# Substitutions in a nanobody against a Chloroflexota HPt domain

The starting design was a 126-residue nanobody directed at an HPt domain-containing protein from a Chloroflexota bacterium. All structures and outcomes here came from a structure prediction model, and real binding may differ.

Target sequence: MYVFNISIRVLDNYILRVGILQSMDDFDVEEWAEMQTKYVTHIISEIPKIKAALNSKDYEGLRIFGHNIKGSGGMYGFDDVTDVGFKMESLAKAEDFNSLEAVVGELETIINAKNCK

Starting nanobody: QVQLVESGGGLVQAGGSLRLSCAASGNISDKYIVGWYRQTPGSQRELVATIFGRNRRYAGNTNYVDSVKGRFTISGDNAKNTVYLQMSSLKPEDTAVYYCNLDQPSPSGSDTYTYWGQGTQVTVSS

Predicted starting complex, target first:
Amino acid sequence: MYVFNISIRVLDNYILRVGILQSMDDFDVEEWAEMQTKYVTHIISEIPKIKAALNSKDYEGLRIFGHNIKGSGGMYGFDDVTDVGFKMESLAKAEDFNSLEAVVGELETIINAKNCK
Amino acid sequence: QVQLVESGGGLVQAGGSLRLSCAASGNISDKYIVGWYRQTPGSQRELVATIFGRNRRYAGNTNYVDSVKGRFTISGDNAKNTVYLQMSSLKPEDTAVYYCNLDQPSPSGSDTYTYWGQGTQVTVSS
Repeated sequence: MYVFNISIRVLDNYILRVGILQSMDDFDVEEWAEMQTKYVTHIISEIPKIKAALNSKDYEGLRIFGHNIKGSGGMYGFDDVTDVGFKMESLAKAEDFNSLEAVVGELETIINAKNCK
Repeated sequence: QVQLVESGGGLVQAGGSLRLSCAASGNISDKYIVGWYRQTPGSQRELVATIFGRNRRYAGNTNYVDSVKGRFTISGDNAKNTVYLQMSSLKPEDTAVYYCNLDQPSPSGSDTYTYWGQGTQVTVSS
């Protein structure tokens, strides 16, 4: 019988957080780290295209890229990528070249920092 | 080694509903991330919604872009290796080809494999 009880929920939450059953229910640490690494590597590989889009004032291309990383960043555990995506999408809609240039630089900085091990 | 097949698209009047399916076959991991994207002619694919597969330790289970929140629902059926996109209150702006995408770890855990379906057309008439 499931009961609305804070103690029961705290215990369930604790078990999930410390991963007592993690080998059956979660990515293992190595698998998750590799998925995150591939996401980071993918974004790094896109930077030249994003810079080219900026230089050619392809604001629609920048908008779509920003939209996509806003939606995907948090799924891979990177809230800062989500935040940059939001800025990029908004600034591309506004066609604000100088602010976009700064945000592309911000993206490059944060993503390169994640590529460190 | 994974194939994704989208289905459920079609023609519907504004305000109507459709349910898209993304059926995965082949060597499906216990852990994956699925995204629905949409694309209009002359544009790049745009993200619509994402879901973690079977394991949910690292994030919330689902995510939606602002333009579809409250109208679209993504869900999964792990027994059928199928992810759904329930679309309600459809607008002409939702007209697009809808694609599903799947990311999963390789068997060794040392790589990530990405798969795309062929897409299904959704047309919303005014």

Residues are numbered sequentially along each chain, without an antibody numbering scheme.

The nanobody's framework lay against the target's helical stretch from Glu60 to Gly71. CDR1 and CDR2 met the target's Asp26 loop and a largely hydrophobic patch of Phe27, Trp32, Met35, Met75 and Tyr76, while CDR3 reached its Glu31, Glu34, Lys38 and Tyr76. Each variant was built on and compared with the best design so far, called the template.

## Tyr32→Trp

Tyr32→Trp was predicted to leave the nanobody far less able to bind. This CDR1 tyrosine had only grazed the target's Phe27, and the variant could not be placed reliably. The larger ring may have disturbed the loop, whose neighboring residues both touched the target.

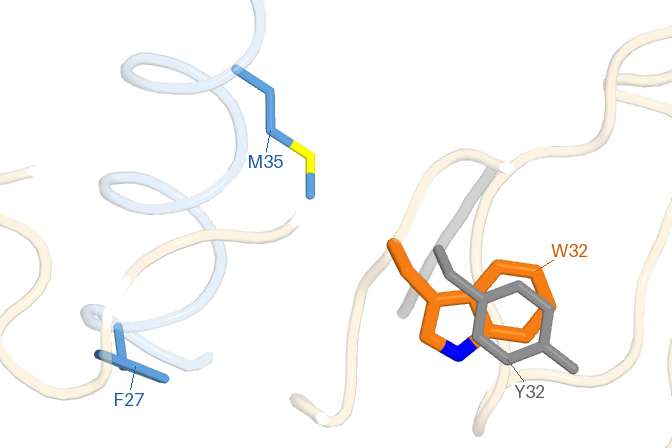
Tyr32→Trp near the target's Phe27 and Met35, with the old side chain gray, the new one orange and target residues blue. Here and below, any dashes link polar atoms that lie close in one sampled model; the text follows the consensus of the predictions, so the two can differ.

## Phe52→Tyr

The nanobody bearing Phe52→Tyr was expected to stick less well than the template. In CDR2, Phe52 had rested against the target's Phe27, Trp32 and Met75. Tyrosine gave no dependable binding geometry, perhaps because a hydroxyl fixed at the tip of a rigid ring fitted poorly there.

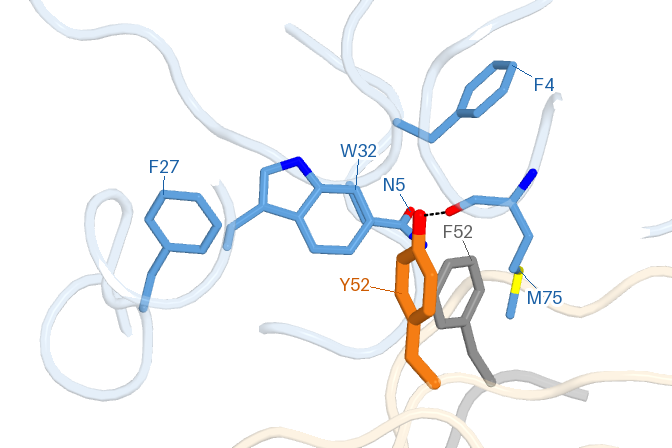
Phe52→Tyr with target residues including Phe27, Trp32 and Met75.

## Ser110→Arg

Carrying Ser110→Arg, the nanobody underperformed the template in modelled binding. The CDR3 serine had brushed the target's Glu34. Arginine can pair with glutamate, but the variant's placement was too uncertain to show such a pairing, and the contacts left the loss unexplained.

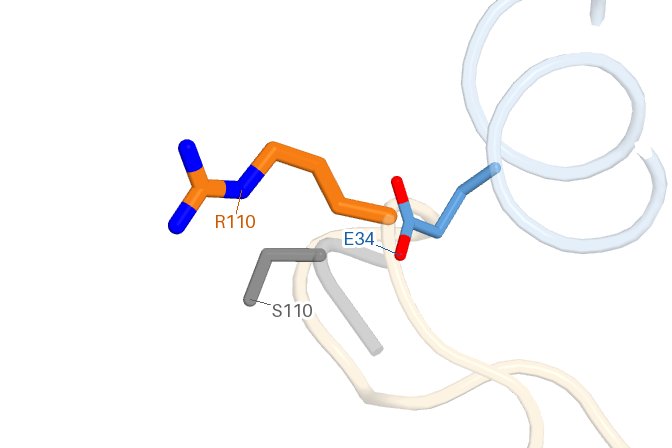
Ser110→Arg, overlaid on the template's pose, beside the target's Glu34.

## Phe52→Lys

For predicted binding, Phe52→Lys was beneficial. Lysine gave up the ring's contact with the target's Phe27, but still lay against Trp32 and Met75 and added a hydrogen bond to the Met75 backbone. Elsewhere, the nanobody's Lys31 traded packing on the target's Asp26 for packing on Glu31.

Lysine's flexible hydrocarbon chain can cover a greasy surface while its amine finds an acceptor, which probably suited this site better than either ring. This variant became the template.

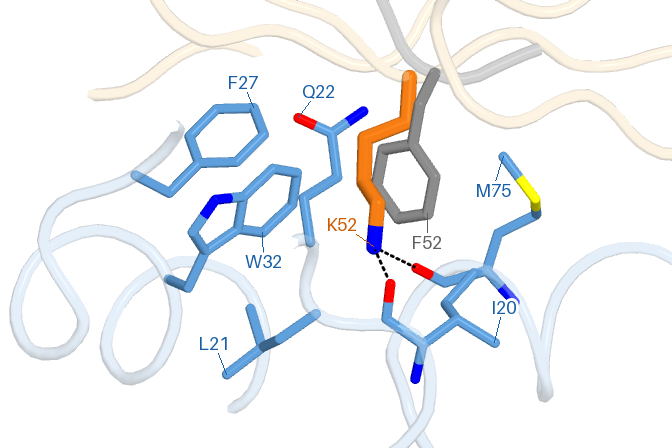
Phe52→Lys with target residues including Phe27, Trp32 and Met75.

## Gly109→Tyr

The computed outcome for Gly109→Tyr was a loss. The CDR3 glycine had skimmed the target's Glu34, whereas tyrosine held no lasting contact. The nanobody's Tyr113 replaced Thr112 against the target's Lys38, and its Lys31 and Arg56 gained salt bridges to the target's Asp28 and Asp25, respectively. The bulky ring may have rearranged CDR3 at a cost that these new pairings did not repay.

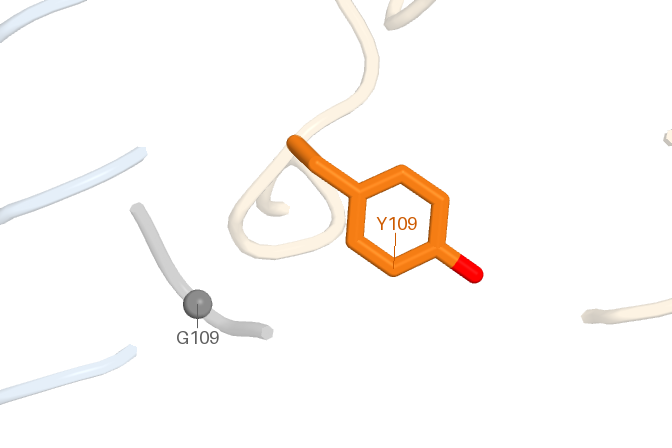
Gly109→Tyr, with the template overlaid on the new pose and no target residue close enough to draw.

## Asp103→Ser

Asp103→Ser brought a large drop in predicted affinity. Asp103, in CDR3, had hydrogen-bonded to the target's Tyr76, and with serine the model found no convincing arrangement. Being shorter and uncharged, serine was probably a poor stand-in for the carboxylate.

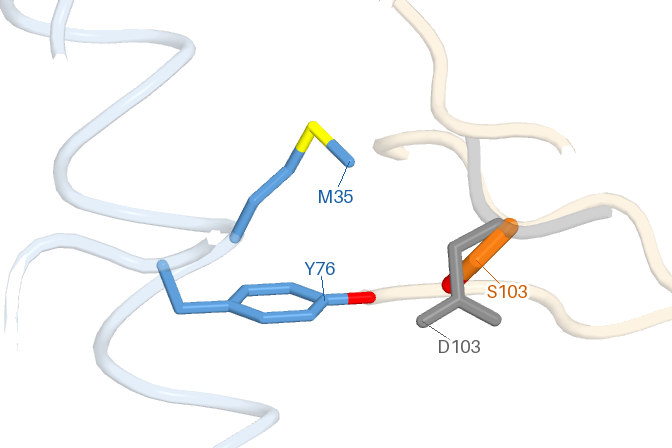
Asp103→Ser, overlaid on the template's pose, near the target's Met35 and Tyr76.

## Lys31→Glu

The Lys31→Glu variant was predicted to be much less able to bind. Lys31, in CDR1, had lain against the target's Glu31 and formed a salt bridge with it. After the charge reversal, the complex was poorly defined. Repulsion from the target's Glu31 and nearby Asp26 and Asp28 was a likely contributor.

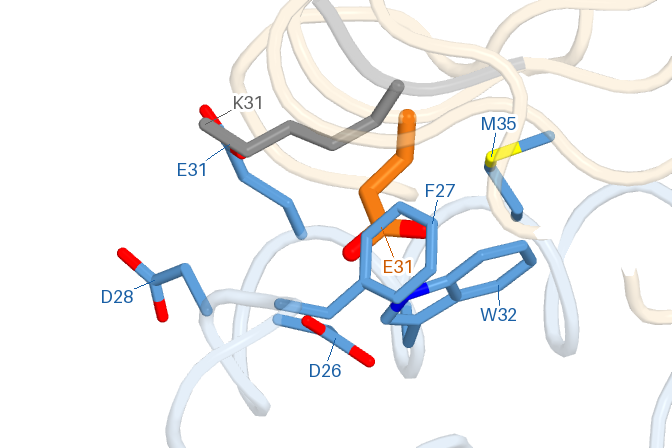
Lys31→Glu, overlaid on the template's pose, with target residues including Asp26, Asp28 and Glu31.

## Lys31→Tyr

With Lys31→Tyr, the nanobody was expected to stick far less well than the template. Tyrosine could not reproduce the salt bridge to the target's Glu31, and no trustworthy placement emerged. Since a neutral residue also fared badly, the positive charge itself seemed to matter.

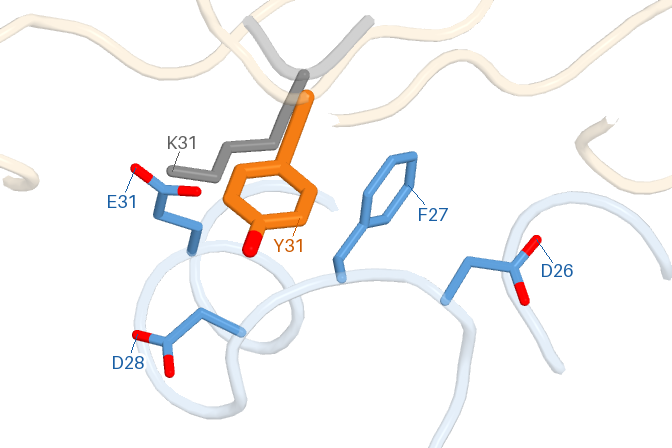
Lys31→Tyr near the target's Asp26, Phe27, Asp28 and Glu31.

## Thr50→Glu

The Thr50→Glu variant fell far short of the template in modelled binding. Thr50, in CDR2, had nestled against the target's Met75, and the variant's docking was uncertain. Glutamate probably forced a longer, charged side chain into a snug spot where it would lose contact with water.

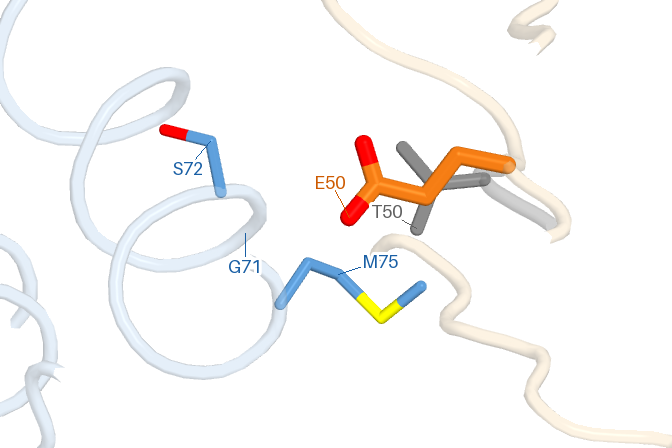
Thr50→Glu, overlaid on the template's pose, near the target's Gly71, Ser72 and Met75.

## Asp103→Tyr

Asp103→Tyr was very harmful to predicted binding. The carboxylate that had bonded to the target's Tyr76 was gone, and the nanobody had no well-defined position. With both a small and a large hydroxyl-bearing residue faring badly, hydrogen-bonding ability alone appeared insufficient.

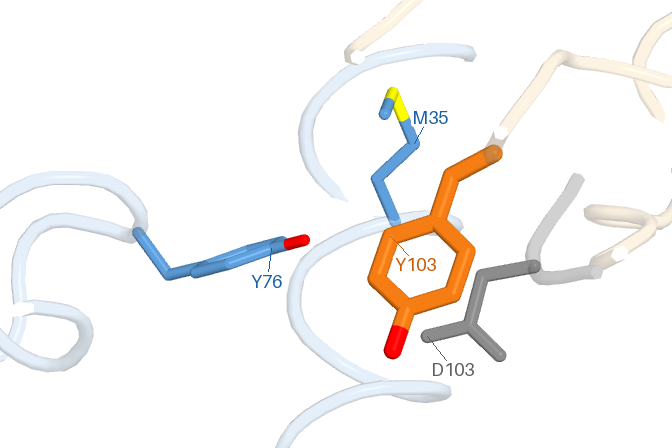
Asp103→Tyr beside the target's Met35 and Tyr76.

## Gly53→Trp

Against the template, the computed result for Gly53→Trp was a heavy loss. This CDR2 glycine had made no persistent target contact, yet the variant could not be docked reliably. Tryptophan may have crowded the interface or restricted the backbone next to the nanobody's Lys52.

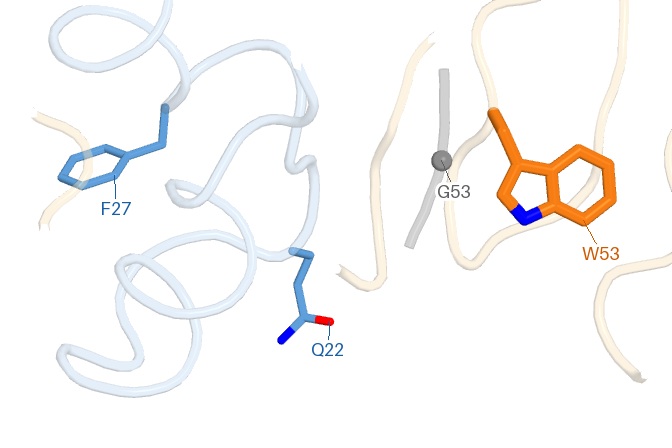
Gly53→Trp near the target's Gln22 and Phe27.

## Gln104→Thr

Gln104→Thr produced a large gain in predicted affinity. Both the old and new CDR3 residues touched the target's Met35 only lightly. Elsewhere, the nanobody's Lys31 regained packing on the target's Asp26, and its Ile33 lost contact with the target's Trp32.

These small changes hardly explained so large an effect. Threonine, branched close to the backbone, may have steadied the loop between the nanobody's Asp103 and Pro105. The new template carried Phe52→Lys/Gln104→Thr.

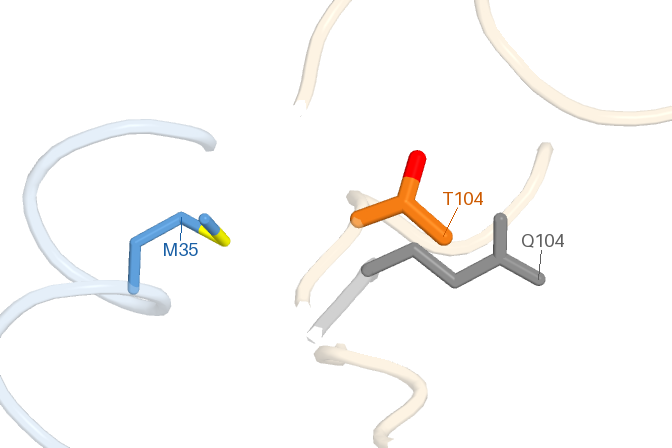
Gln104→Thr beside the target's Met35.

## Tyr58→Leu

Tyr58→Leu was predicted to leave the nanobody about as able to bind as before. Neither residue at this CDR2 position engaged the target consistently. A hydrogen bond from the nanobody's Thr114 to the target's Lys38 disappeared at no evident cost, and the template was kept.

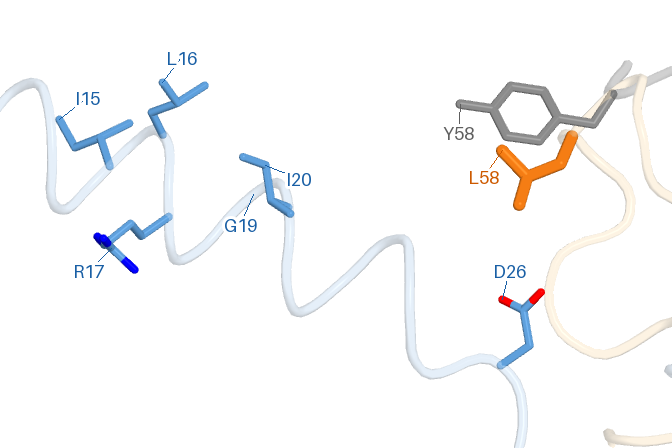
Tyr58→Leu with target residues including Ile15, Leu16, Arg17 and Ile20.

## Asp103→Asn

The nanobody bearing Asp103→Asn was expected to hold the target far less well than the template. Aspartate had lain against the target's Met35 and bonded to Tyr76. Asparagine instead touched the target's Met75, and the nanobody shifted. Because the two side chains are nearly the same shape, this suggested that the site depended on the charged carboxylate, a stronger hydrogen-bond acceptor than an amide.

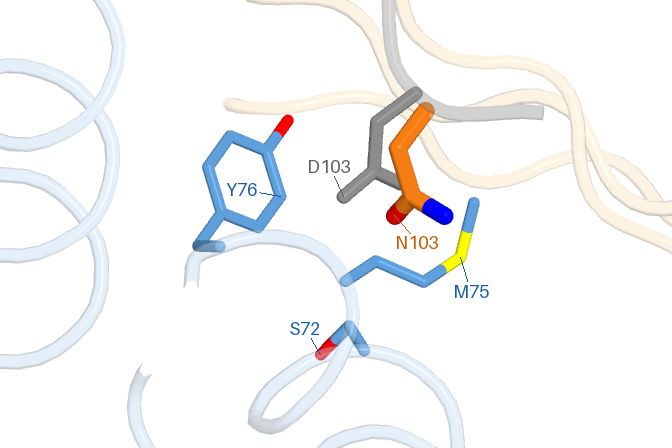
Asp103→Asn, with the template overlaid on the new pose, near the target's Ser72, Met75 and Tyr76.

## Lys31→Val

Carrying Lys31→Val, the nanobody lagged far behind the template in modelled binding. In this template, Lys31 lay along the target's Asp26, Phe27 and Glu31, hydrogen-bonding to the Asp26 backbone and forming a salt bridge with Glu31. Valine met the target's Met35 instead, the nanobody moved, and its Thr112 lost contact with that methionine. Valine apparently lacked the reach and charge for the acidic patch.

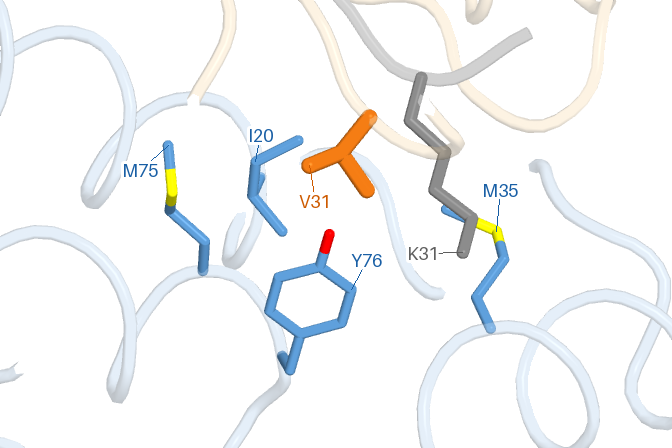
Lys31→Val, with the template overlaid on the new pose, near the target's Ile20, Met35, Met75 and Tyr76.

## Lys31→Tyr on the Thr104 template

On this template too, Lys31→Tyr was highly detrimental to predicted binding. The ring settled against the target's Trp32 and Met35, giving up lysine's polar links to Asp26 and Glu31. Hydrophobic packing apparently could not make up for them.

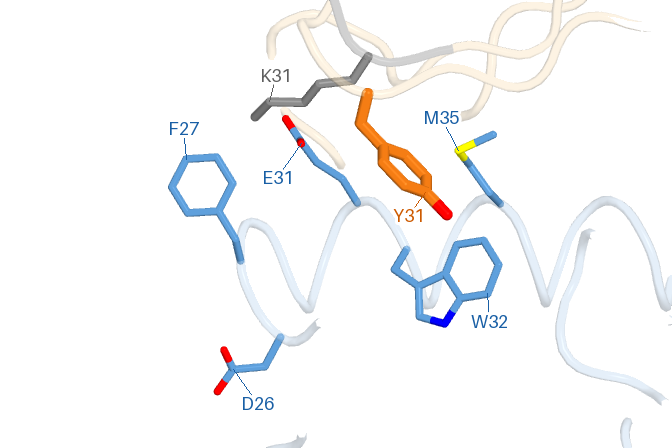
Lys31→Tyr with the target's Asp26, Phe27, Glu31, Trp32 and Met35.

## Gly109→Ser

The computed outcome for Gly109→Ser was a gain. Glycine had lightly touched the target's Glu30, Glu31 and Glu34, while serine kept no regular contact, so the contacts did not explain the improvement. Serine may have stiffened CDR3 without tyrosine's bulk, although the two were tested on different templates. The substitution was kept.

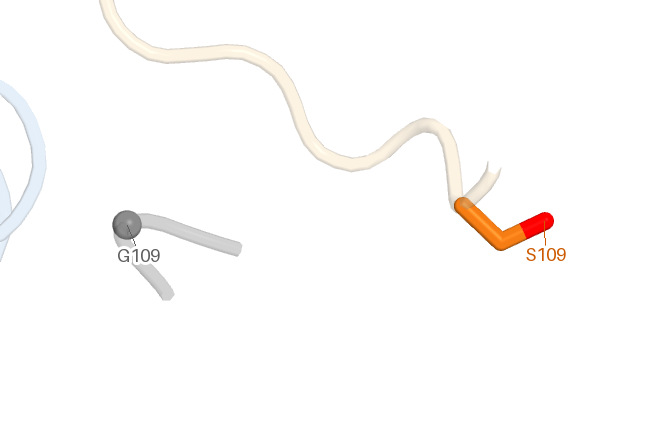
Gly109→Ser, with the template overlaid on the new pose and no target residue close enough to draw.

## The final design

The best design overall carried Phe52→Lys/Gln104→Thr/Gly109→Ser. It was predicted to bind far better than the starting nanobody, and its interface was modelled with confidence.

Final nanobody: QVQLVESGGGLVQAGGSLRLSCAASGNISDKYIVGWYRQTPGSQRELVATIKGRNRRYAGNTNYVDSVKGRFTISGDNAKNTVYLQMSSLKPEDTAVYYCNLDTPSPSSSDTYTYWGQGTQVTVSS

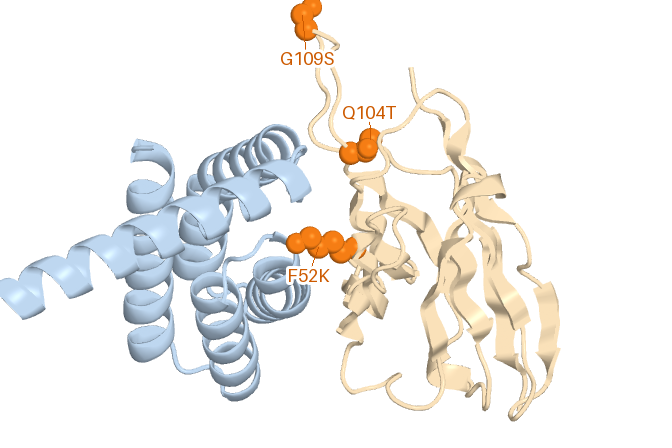
The whole final complex, with the target pale blue, the nanobody pale orange and the side chains that differ from the start as orange spheres.

## What this target wants from a binder

The predictions favored a carboxylate at nanobody position 103. In the final model, Asp103 bonded to the target's Tyr76, lay against Met35 and formed a salt bridge with Lys38. Serine, tyrosine and asparagine were all poor replacements.

They also favored lysine at two nanobody positions. At 52, it combined packing on the target's Trp32 with a hydrogen bond to the Met75 backbone. At 31, it far outdid acidic, aromatic and small hydrophobic replacements, probably by complementing the target's acidic patch, although it was not among the final model's steady contacts.

The nanobody's Ile33, Thr50 and Pro105 supplied compact, uncharged packing around the target's Met35, Met75 and Tyr76. Its framework residues 44 to 47, 63 and 65 held the target's helix from Arg63 to Gly71 through packing, backbone hydrogen bonds and a salt bridge from Glu46. Of these nanobody positions, only 50 was varied.

In CDR3, the predictions preferred threonine at 104 and serine at 109, possibly for loop shape. They argued against glutamate at nanobody position 50 and against added bulk at 32, 53, 109 and 110, even though those four positions had little or no contact with the target.